A tryptophan on a β-strand is the landmark of this site on a MEKHLA domain-containing protein from Leifsonia shinshuensis. Around it lie more strand residues and a long, arginine-rich loop. The binder is a three-helix miniprotein of 69 residues. All structures and binding effects described here are computed, and none has been measured.

Target sequence: MQATAADEQFLSQLVSSYETFTGGRFPIDGHGAVPLGRALQEAPFGLFAHNADADPLFVFANNAAAAEFGYQPAEMIGMPSRLSAAPGIDQEERSRLFRALDEAGYFAGYQGRRVRKDGSVFWIADVTIWNIEDTGHRRIGQGALIRSFIDPLRRSGRSTYGAAQLAHSQVIPMAGV

Starting binder: MKELTKEEREKLKEEFFKQAREIMEKAPKEESEDEIMEKIMKLISSNKDYSPYLIEFLQEYLEEIREKR

In silico complex, binder last:
């Protein structure tokens, strides 16, 4: 569970790979006074990364993402990333994601069902997924930047999705501007 | 930065609310909330140029119908 936390070099490669593949700037306020790891940990968007193992393990989870999934960030380190995915995956959406990652190195606008620590289901949306490469262009992992967390309205006669939204103040749907 | 005008955004929002409402109204009784939400998310994904706006509108829609009318 504790073997594989991302170091600052990995996080630098996460950021540079994002910019290389997407052609855009990584969306953090670049203040040189704060170490990169802290800036990413405290960013207002969700951020995950996993390694390139055959059964990938999370190596980074920032505060916003971990809170929405119902974990402390440290709990997610070393966890297989497949455990956060809900069953019943849309096969066509999965195929499009894999093609984009293979052909372009990234996919923007991903959305999907995810499972919290307590087993409840919610949605992530406006997600950019990209391959993380080292300086030799070998894939060392994969990153996900999550701009929206959506907990659907329950049809029990009263809305309950407000109660299922942990860290509401930390989740900001991102719009252009 | 180039964005939709206020009028264009409002029109897009109203069209999205109409379609989302129709999906929820026409959902079979046996359909789970997850299945209904999957249909709405597919509606959003078909408009990739406007997806960030539609996601914001969806969250606004869900908030409006959450407790009271």
């Amino acid at each position: 569970m504790q073997a594989t936390a991302a170091d600052e070099q990995f996080l630098s490669q996460l950021v540079s790979s994002y910019e290389t593949f997407t052609g855009g700037r990584f969306p953090i306020d670049g203040h040189g006074a704060v170490p990169l790891g802290r800036a990413l940990q405290e960013a207002p968007f969700g951020l995950f990364a996993h390694n390139a193992d055959a059964d990938p393990l999370f190596v980074f989870a920032n505060n916003a993402a971990a809170a929405e999934f119902g974990y402390q960030p440290a709990e997610m380190i070393g966890m297989p990333s497949r455990l956060s995915a809900a069953p019943g995956i849309d096969q066509e959406e999965r195929s499009r994601l894999f093609r984009a990652l293979d052909e372009a190195g990234y996919f923007a606008g991903y959305q999907g069902r995810r499972v919290r620590k307590d087993g409840s289901v919610f949605w992530i949306a406006d997600v950019t997924i990209w391959n993380i490469e080292d300086t030799g262009h070998r894939r060392i992992g994969q990153g996900a930047l999550i701009r929206s967390f959506i907990d659907p309205l329950r049809r029990s006669g009263r809305s309950t999705y407000g109660a299922a939204q942990l860290a509401h103040s930390q989740v900001i749907p991102m719009a252009g501007v | 930065m180039k964005e939709l005008t206020k009028e264009e955004r409002e029109k897009l929002k109203e069209e999205f609310f109409k379609q989302a409402r129709e999906i929820m109204e026409k959902a079979p009784k046996e359909e789970s909330e997850d299945e209904i939400m999957e249909k709405i998310m597919k509606l959003i994904s078909s408009n990739k140029d406007y997806s960030p706006y539609l996601i914001e509108f969806l969250q606004e829609y869900l908030e409006e119908i959450r407790e009271k009318r």

That tryptophan is Trp123, and in the starting model the binder's second helix lies across it while the third runs past the target's Ile150. Below, residues numbered up to 69 are the binder's, and higher numbers are the target's. Each trial edits the baseline, meaning the best design so far.

## Trial 1: Tyrosine at 62

What does L62Y do on the third helix? It is predicted to destabilize the complex. Leu62 rests against the target's Pro152, and the variant cannot be placed reliably. A bulky ring with a polar tip may fit this nonpolar patch less well.

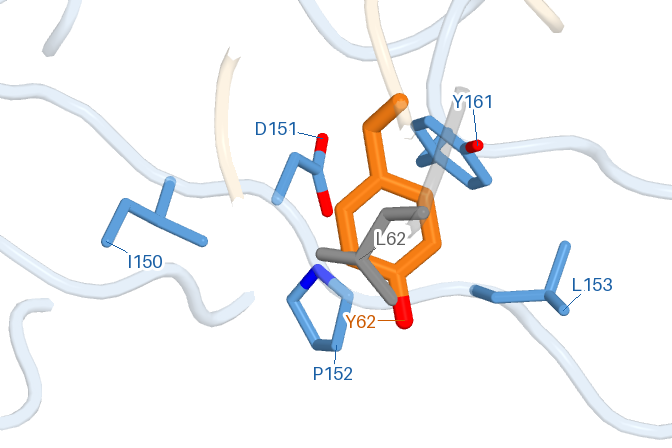
L62Y is overlaid on the baseline pose near Pro152 and Leu153, with the old side chain gray, the new one orange and target residues blue. Throughout, dashed lines are the polar contacts of just the one model drawn; a bond that most other predictions lack is treated as absent in the text.

## Trial 2: Positions 44 and 66

How does I44E/R66Y fare? The calculation strongly disfavors it. Ile44, on the second helix, only grazes the target's Gln111, while Arg66, on the third, leans on Leu153. The variant has no dependable binding geometry, and the new charge and the new ring cannot be judged separately.

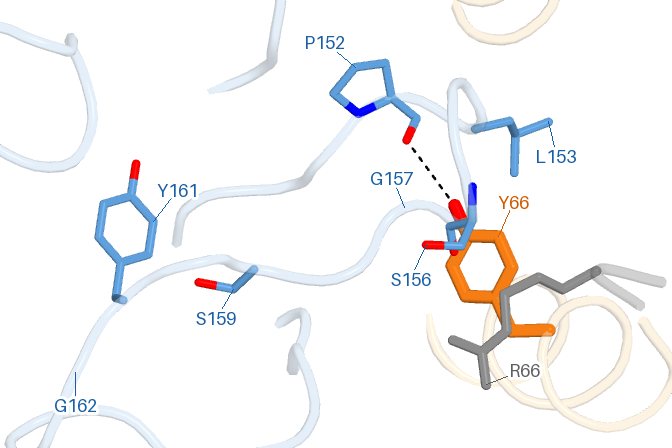
R66Y is shown with the target's Pro152, Leu153 and Tyr161.

## Trial 3: Positions 58 and 66

What about the conservative pair L58M/R66K? It is disfavored by the calculation. Leu58 touches the target's Ile150, and Arg66 touches Leu153. Methionine stays nonpolar and lysine stays positive, yet the binder's placement becomes uncertain. Shape may matter here, though either edit could be responsible.

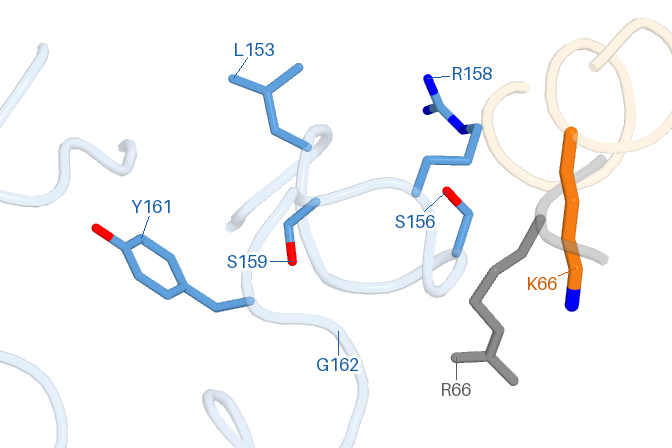
R66K is shown near the target's Leu153, Ser156 and Arg158.

## Trial 4: Alanine at 62

Does a small side chain, L62A, suit the spot beside the target's Pro152? The edit is predicted to destabilize the complex, and no reliable arrangement emerges. Alanine probably cannot reach the surface that leucine covers. Since tyrosine also loses, a medium-sized aliphatic group seems the best fit.

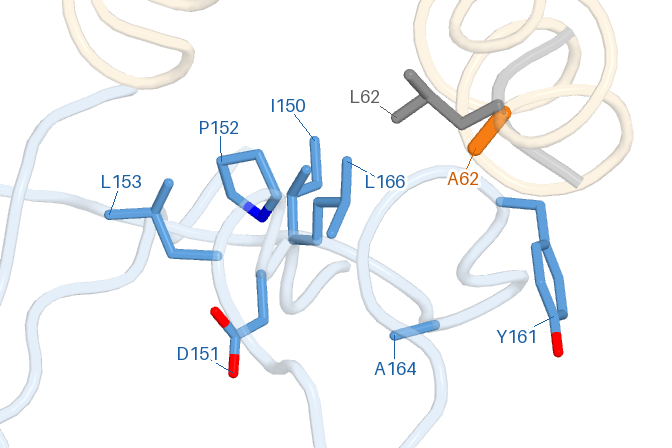
L62A is shown with the target's Ile150, Pro152 and Leu153.

## Trial 5: Glutamine at 25

What happens when E25Q removes a charge from the first helix? Predicted stability is essentially unchanged, so the baseline stays. Glu25 has no lasting partner, and glutamine merely brushes the target's Gln170. The binder moves and loses the salt bridge from Lys42 to the target's Asp90, at no evident net cost.

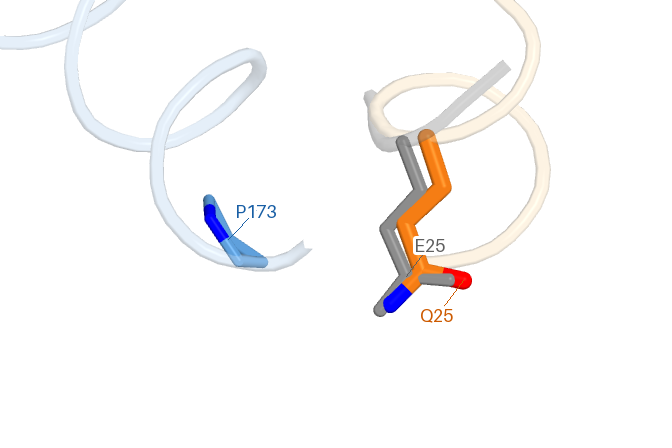
E25Q is shown near the target's Pro173, with the old binder overlaid on the new pose.

## Trial 6: Glutamate at 37

Can the second helix take M37E? The calculation strongly disfavors it. Met37 nestles against the target's Trp123 and Pro152, and with glutamate the model finds no convincing placement. Burying a carboxylate against these rings would mean stripping away its water with little in return, which likely explains the loss.

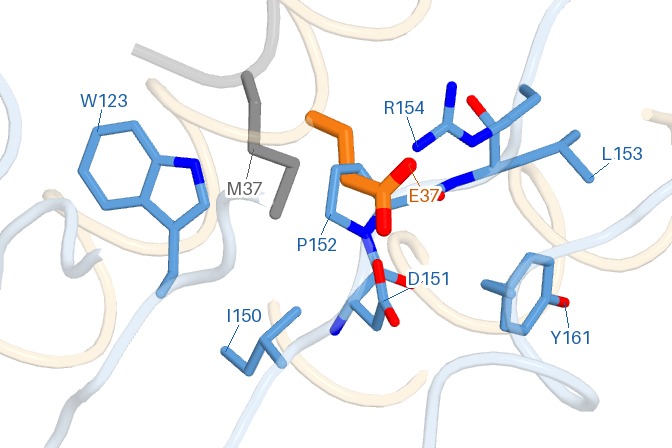
M37E is overlaid on the baseline pose beside the target's Trp123 and Pro152.

## Trial 7: Valine at 55

How much does I55V, the removal of one carbon, matter? It is predicted to destabilize the complex greatly. Ile55, on the third helix, spans the target's Ala125, Asp126 and Ile150. The valine variant has no trustworthy pose, perhaps because the shorter side chain leaves that patch underfilled.

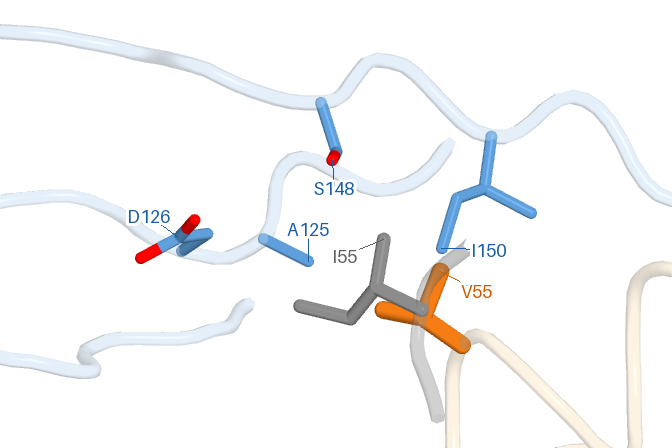
I55V is shown with the target's Ala125, Asp126 and Ile150.

## Trial 8: Lysine at 59

What follows from Q59K, one helical turn along? The calculation strongly favors it, and it joins the baseline. Gln59 hydrogen-bonds to the backbone of the target's Phe149 and touches Ile150, whereas lysine only skims these residues and Ser148.

The binder also repositions. Ile36 and Met37 gain contact with the target's Leu153, and Glu33 with Arg155, while Asp34 loses its salt bridge to Arg113. The benefit probably comes from this closer fit to the loop, since the lysine itself does little.

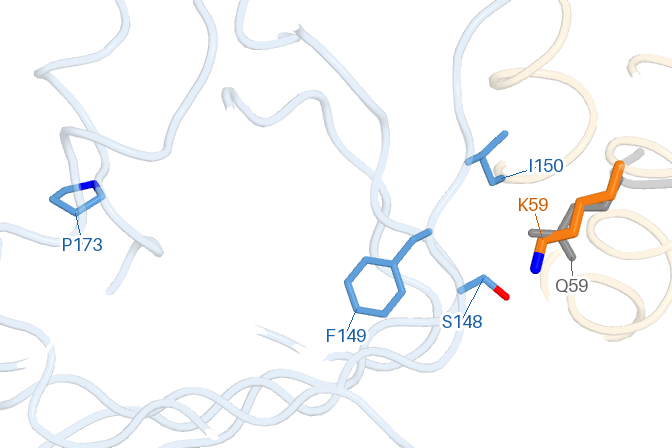
Q59K is shown with the target's Ser148, Phe149 and Ile150.

## Trial 9: Positions 41 and 48

How does the complex respond to M41Q/K48V? A large destabilization is predicted. Met41, on the second helix, lies against the target's Gln111, Trp123 and Ile150, with a backbone hydrogen bond to Gln111. Lys48, in the following loop, touches Ala108. The variant cannot be positioned with confidence. A polar amide in methionine's greasy niche is a plausible cause, but this pair cannot isolate it.

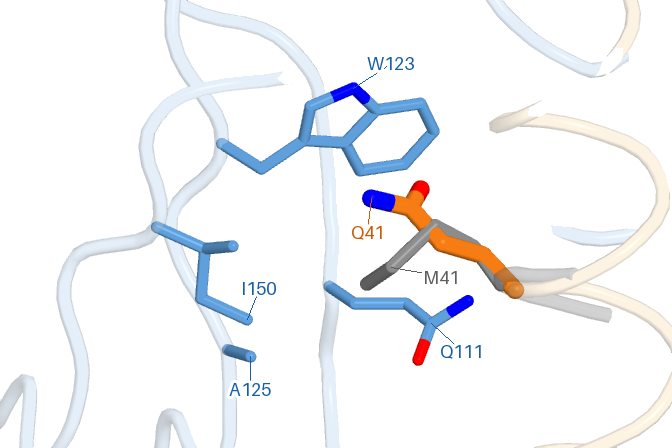
M41Q is overlaid on the baseline pose among the target's Gln111, Trp123 and Ile150.

## Trial 10: Glutamine at 69

What does R69Q do at the binder's C-terminus? It is predicted to stabilize the complex and is carried forward. Arg69 lies against the target's Arg155, while glutamine has no persistent partner, so relief of charge repulsion may help. The binder resettles, and the backbones of Ala27, Pro28 and Glu31 hydrogen-bond to the target's Arg158, though Ile36 and Met37 leave Leu153.

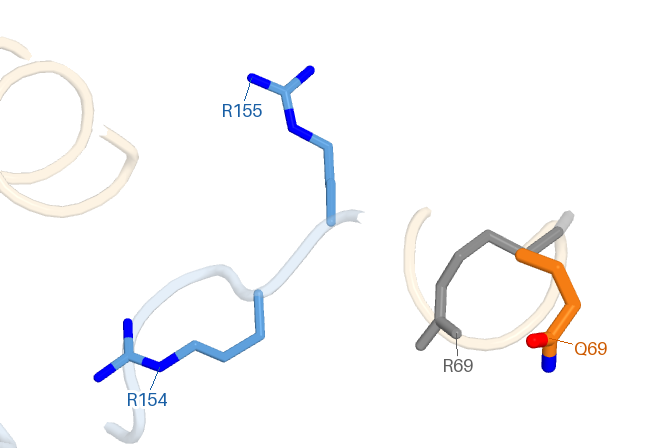
R69Q is shown with the target's Arg154 and Arg155.

## Trial 11: Lysine at 55

Is there a place for I55K near the target's Asp126? The calculation disfavors it by a wide margin. Isoleucine covers Ala125 and Asp126, but lysine forms no salt bridge and only brushes Arg147 and Ser148. Ile36 and Met37 regain Leu153, while the backbone bonds to Arg158 disappear. As with valine, poor coverage of the Ala125 patch may be the problem.

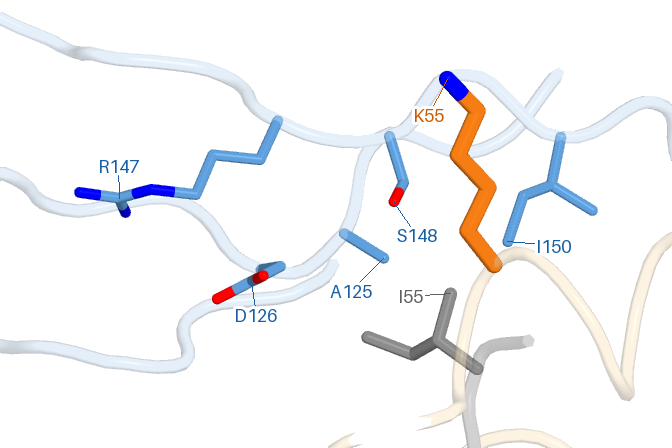
I55K is shown with the target's Ala125, Asp126, Arg147 and Ser148.

## Trial 12: Arginine at 44

What comes of I44R on the second helix? It is predicted to destabilize the complex severely. Arginine turns isoleucine's faint contact with the target's Gln111 into a hydrogen bond, and Ile36 regains Leu153, but the backbone bonds to Arg158 are lost. The earlier variant with glutamate here also fared badly, so Ile44 might support the binder's own fold, something these contacts cannot establish.

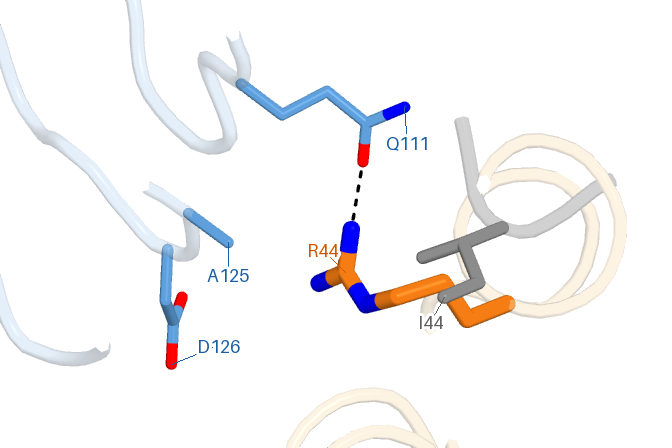
I44R is shown with the target's Gln111, Ala125 and Asp126.

## Trial 13: Positions 33 and 52

How does E33D/P52R compare? The calculation favors it, and both edits enter the baseline. On the second helix, Asp33 keeps glutamate's salt bridge to the target's Arg155, its hydrogen bonds to the loop backbone and its contact with Leu153, but no longer lies against Arg154 or Arg158. On the third, Pro52 hardly reaches Asp126, whereas arginine forms a salt bridge with it, despite sitting against the like-charged Arg147.

Elsewhere, Ile36 and Met37 return to Leu153 and Gln69 bonds to the backbone of Ser156, while Ala27, Pro28 and Ile36 release Arg158. The new salt bridge is an appealing explanation, but neither edit is tested alone.

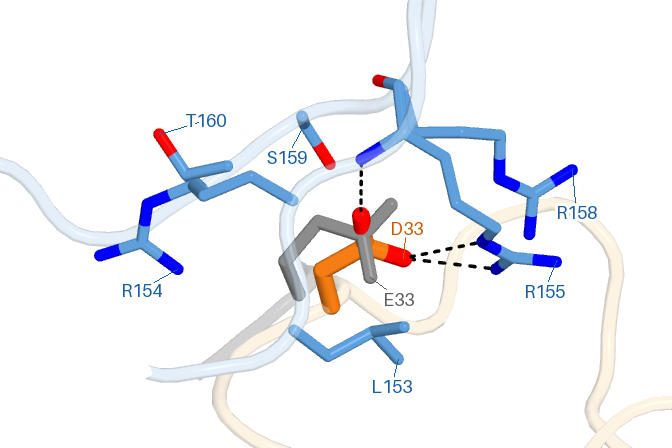
E33D is shown with the target's Leu153, Arg155, Arg158 and Ser159.

## Trial 14: Positions 29 and 51

What is the effect of K29E/S51Y? The pair is heavily disfavored by the calculation. Lys29, in the first loop, grazes the target's Arg158, and glutamate finds no steady partner. Ser51, on the third helix, has none either, but tyrosine reaches Gly109 and Asp126 and hydrogen-bonds to their backbones. The binder moves, weakening the fit elsewhere: Asp33 loses packing against Arg155, Ile55 against Asp126, and Ile65 against Leu153.

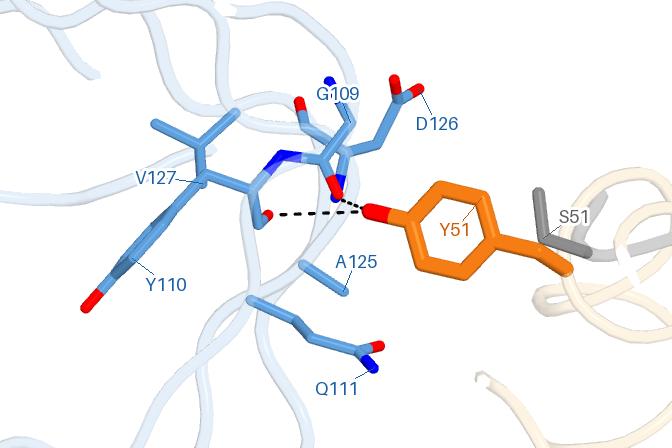
S51Y is shown near the target's Gly109 and Asp126, with the old binder overlaid on the new pose.

## Trial 15: Tyrosine at 51

And S51Y by itself? Again the predicted destabilization is large, this time without a reliable pose. Tyrosine is therefore enough to cause a loss without K29E. Its ring may crowd the target where the small serine leaves room.

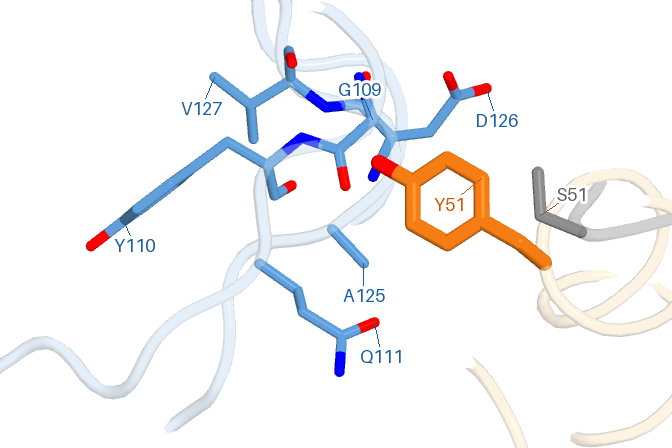
S51Y is overlaid on the baseline pose near the target's Gly109, Gln111 and Asp126.

## Trial 16: Arginine at 48

Does K48R make a difference in the second loop? The calculation is largely indifferent, and the edit is not kept. Lys48 now has no steady contact. Arginine forms a salt bridge with the target's Glu93, lies against Phe107 and Gly109, and bonds to the Gly109 backbone. Ser32 and Ser45 also gain contact with Thr160 and Gln111, respectively. Repulsion from the nearby Arg96 may offset these additions.

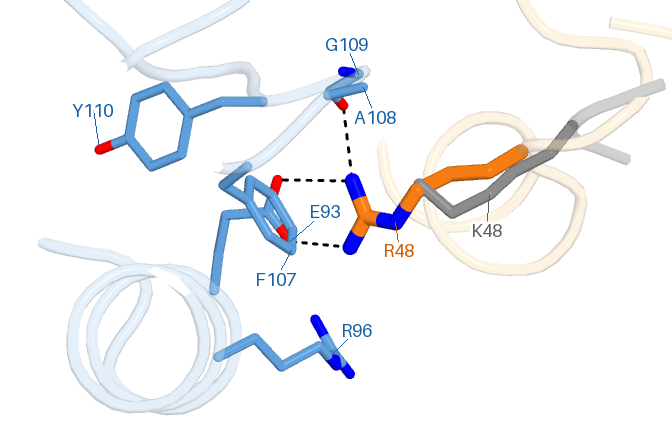
K48R is shown with the target's Glu93, Arg96, Phe107 and Gly109.

## Trial 17: Histidine at 55

How does I55H sit on the target's strands? Predicted stability stays about level, and the baseline is retained. Histidine keeps isoleucine's contacts with Ala125 and Asp126 and adds Ser148 and Ile150. Other gains, including a salt bridge from Asp33 to Arg158, come with lost packing by Arg52 and Ile65. Unlike valine or lysine, the ring seems to cover this patch adequately.

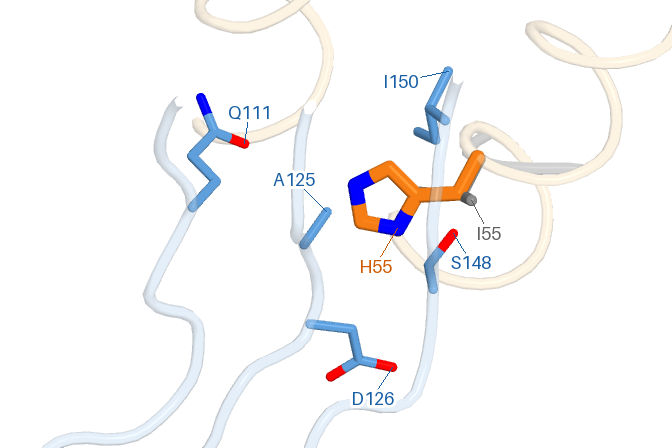
I55H is shown with the target's Ala125, Asp126, Ser148 and Ile150.

## What the target wants

The best design carries E33D/P52R/Q59K/R69Q. The calculation favors it strongly over the start and models its interface with confidence.

Final binder: MKELTKEEREKLKEEFFKQAREIMEKAPKEESDDEIMEKIMKLISSNKDYSRYLIEFLKEYLEEIREKQ

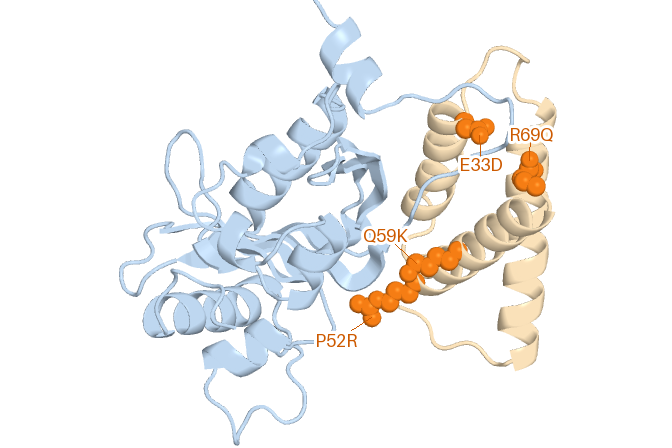
The final complex has the target in pale blue, the binder in pale orange and the side chains that differ from the start as orange spheres.

The predictions favor a nonpolar center. The binder's Met37 and Met41 cover the target's Trp123, Leu58 meets Ile150, and Ile36, Met37, Leu62 and Ile65 gather around Leu153. Position 62 does best with leucine among the residues tried, and position 55 needs to cover Ala125, as isoleucine or histidine does.

Around this center, the favored design matches the target's charges. The binder's Asp33, Asp34 and Glu38 pair with Arg155, Arg154 and Arg113, respectively, and Arg52 pairs with Asp126. Lysine is preferred at 59, apparently through the binder's overall placement, and neutral glutamine at 69, beside Arg155.

The predictions argue against charge at 37 or 44, valine or lysine at 55, and tyrosine at 51. They also caution against judging an edit by its new contacts alone, because an added hydrogen bond or salt bridge can leave the complex as a whole no better off.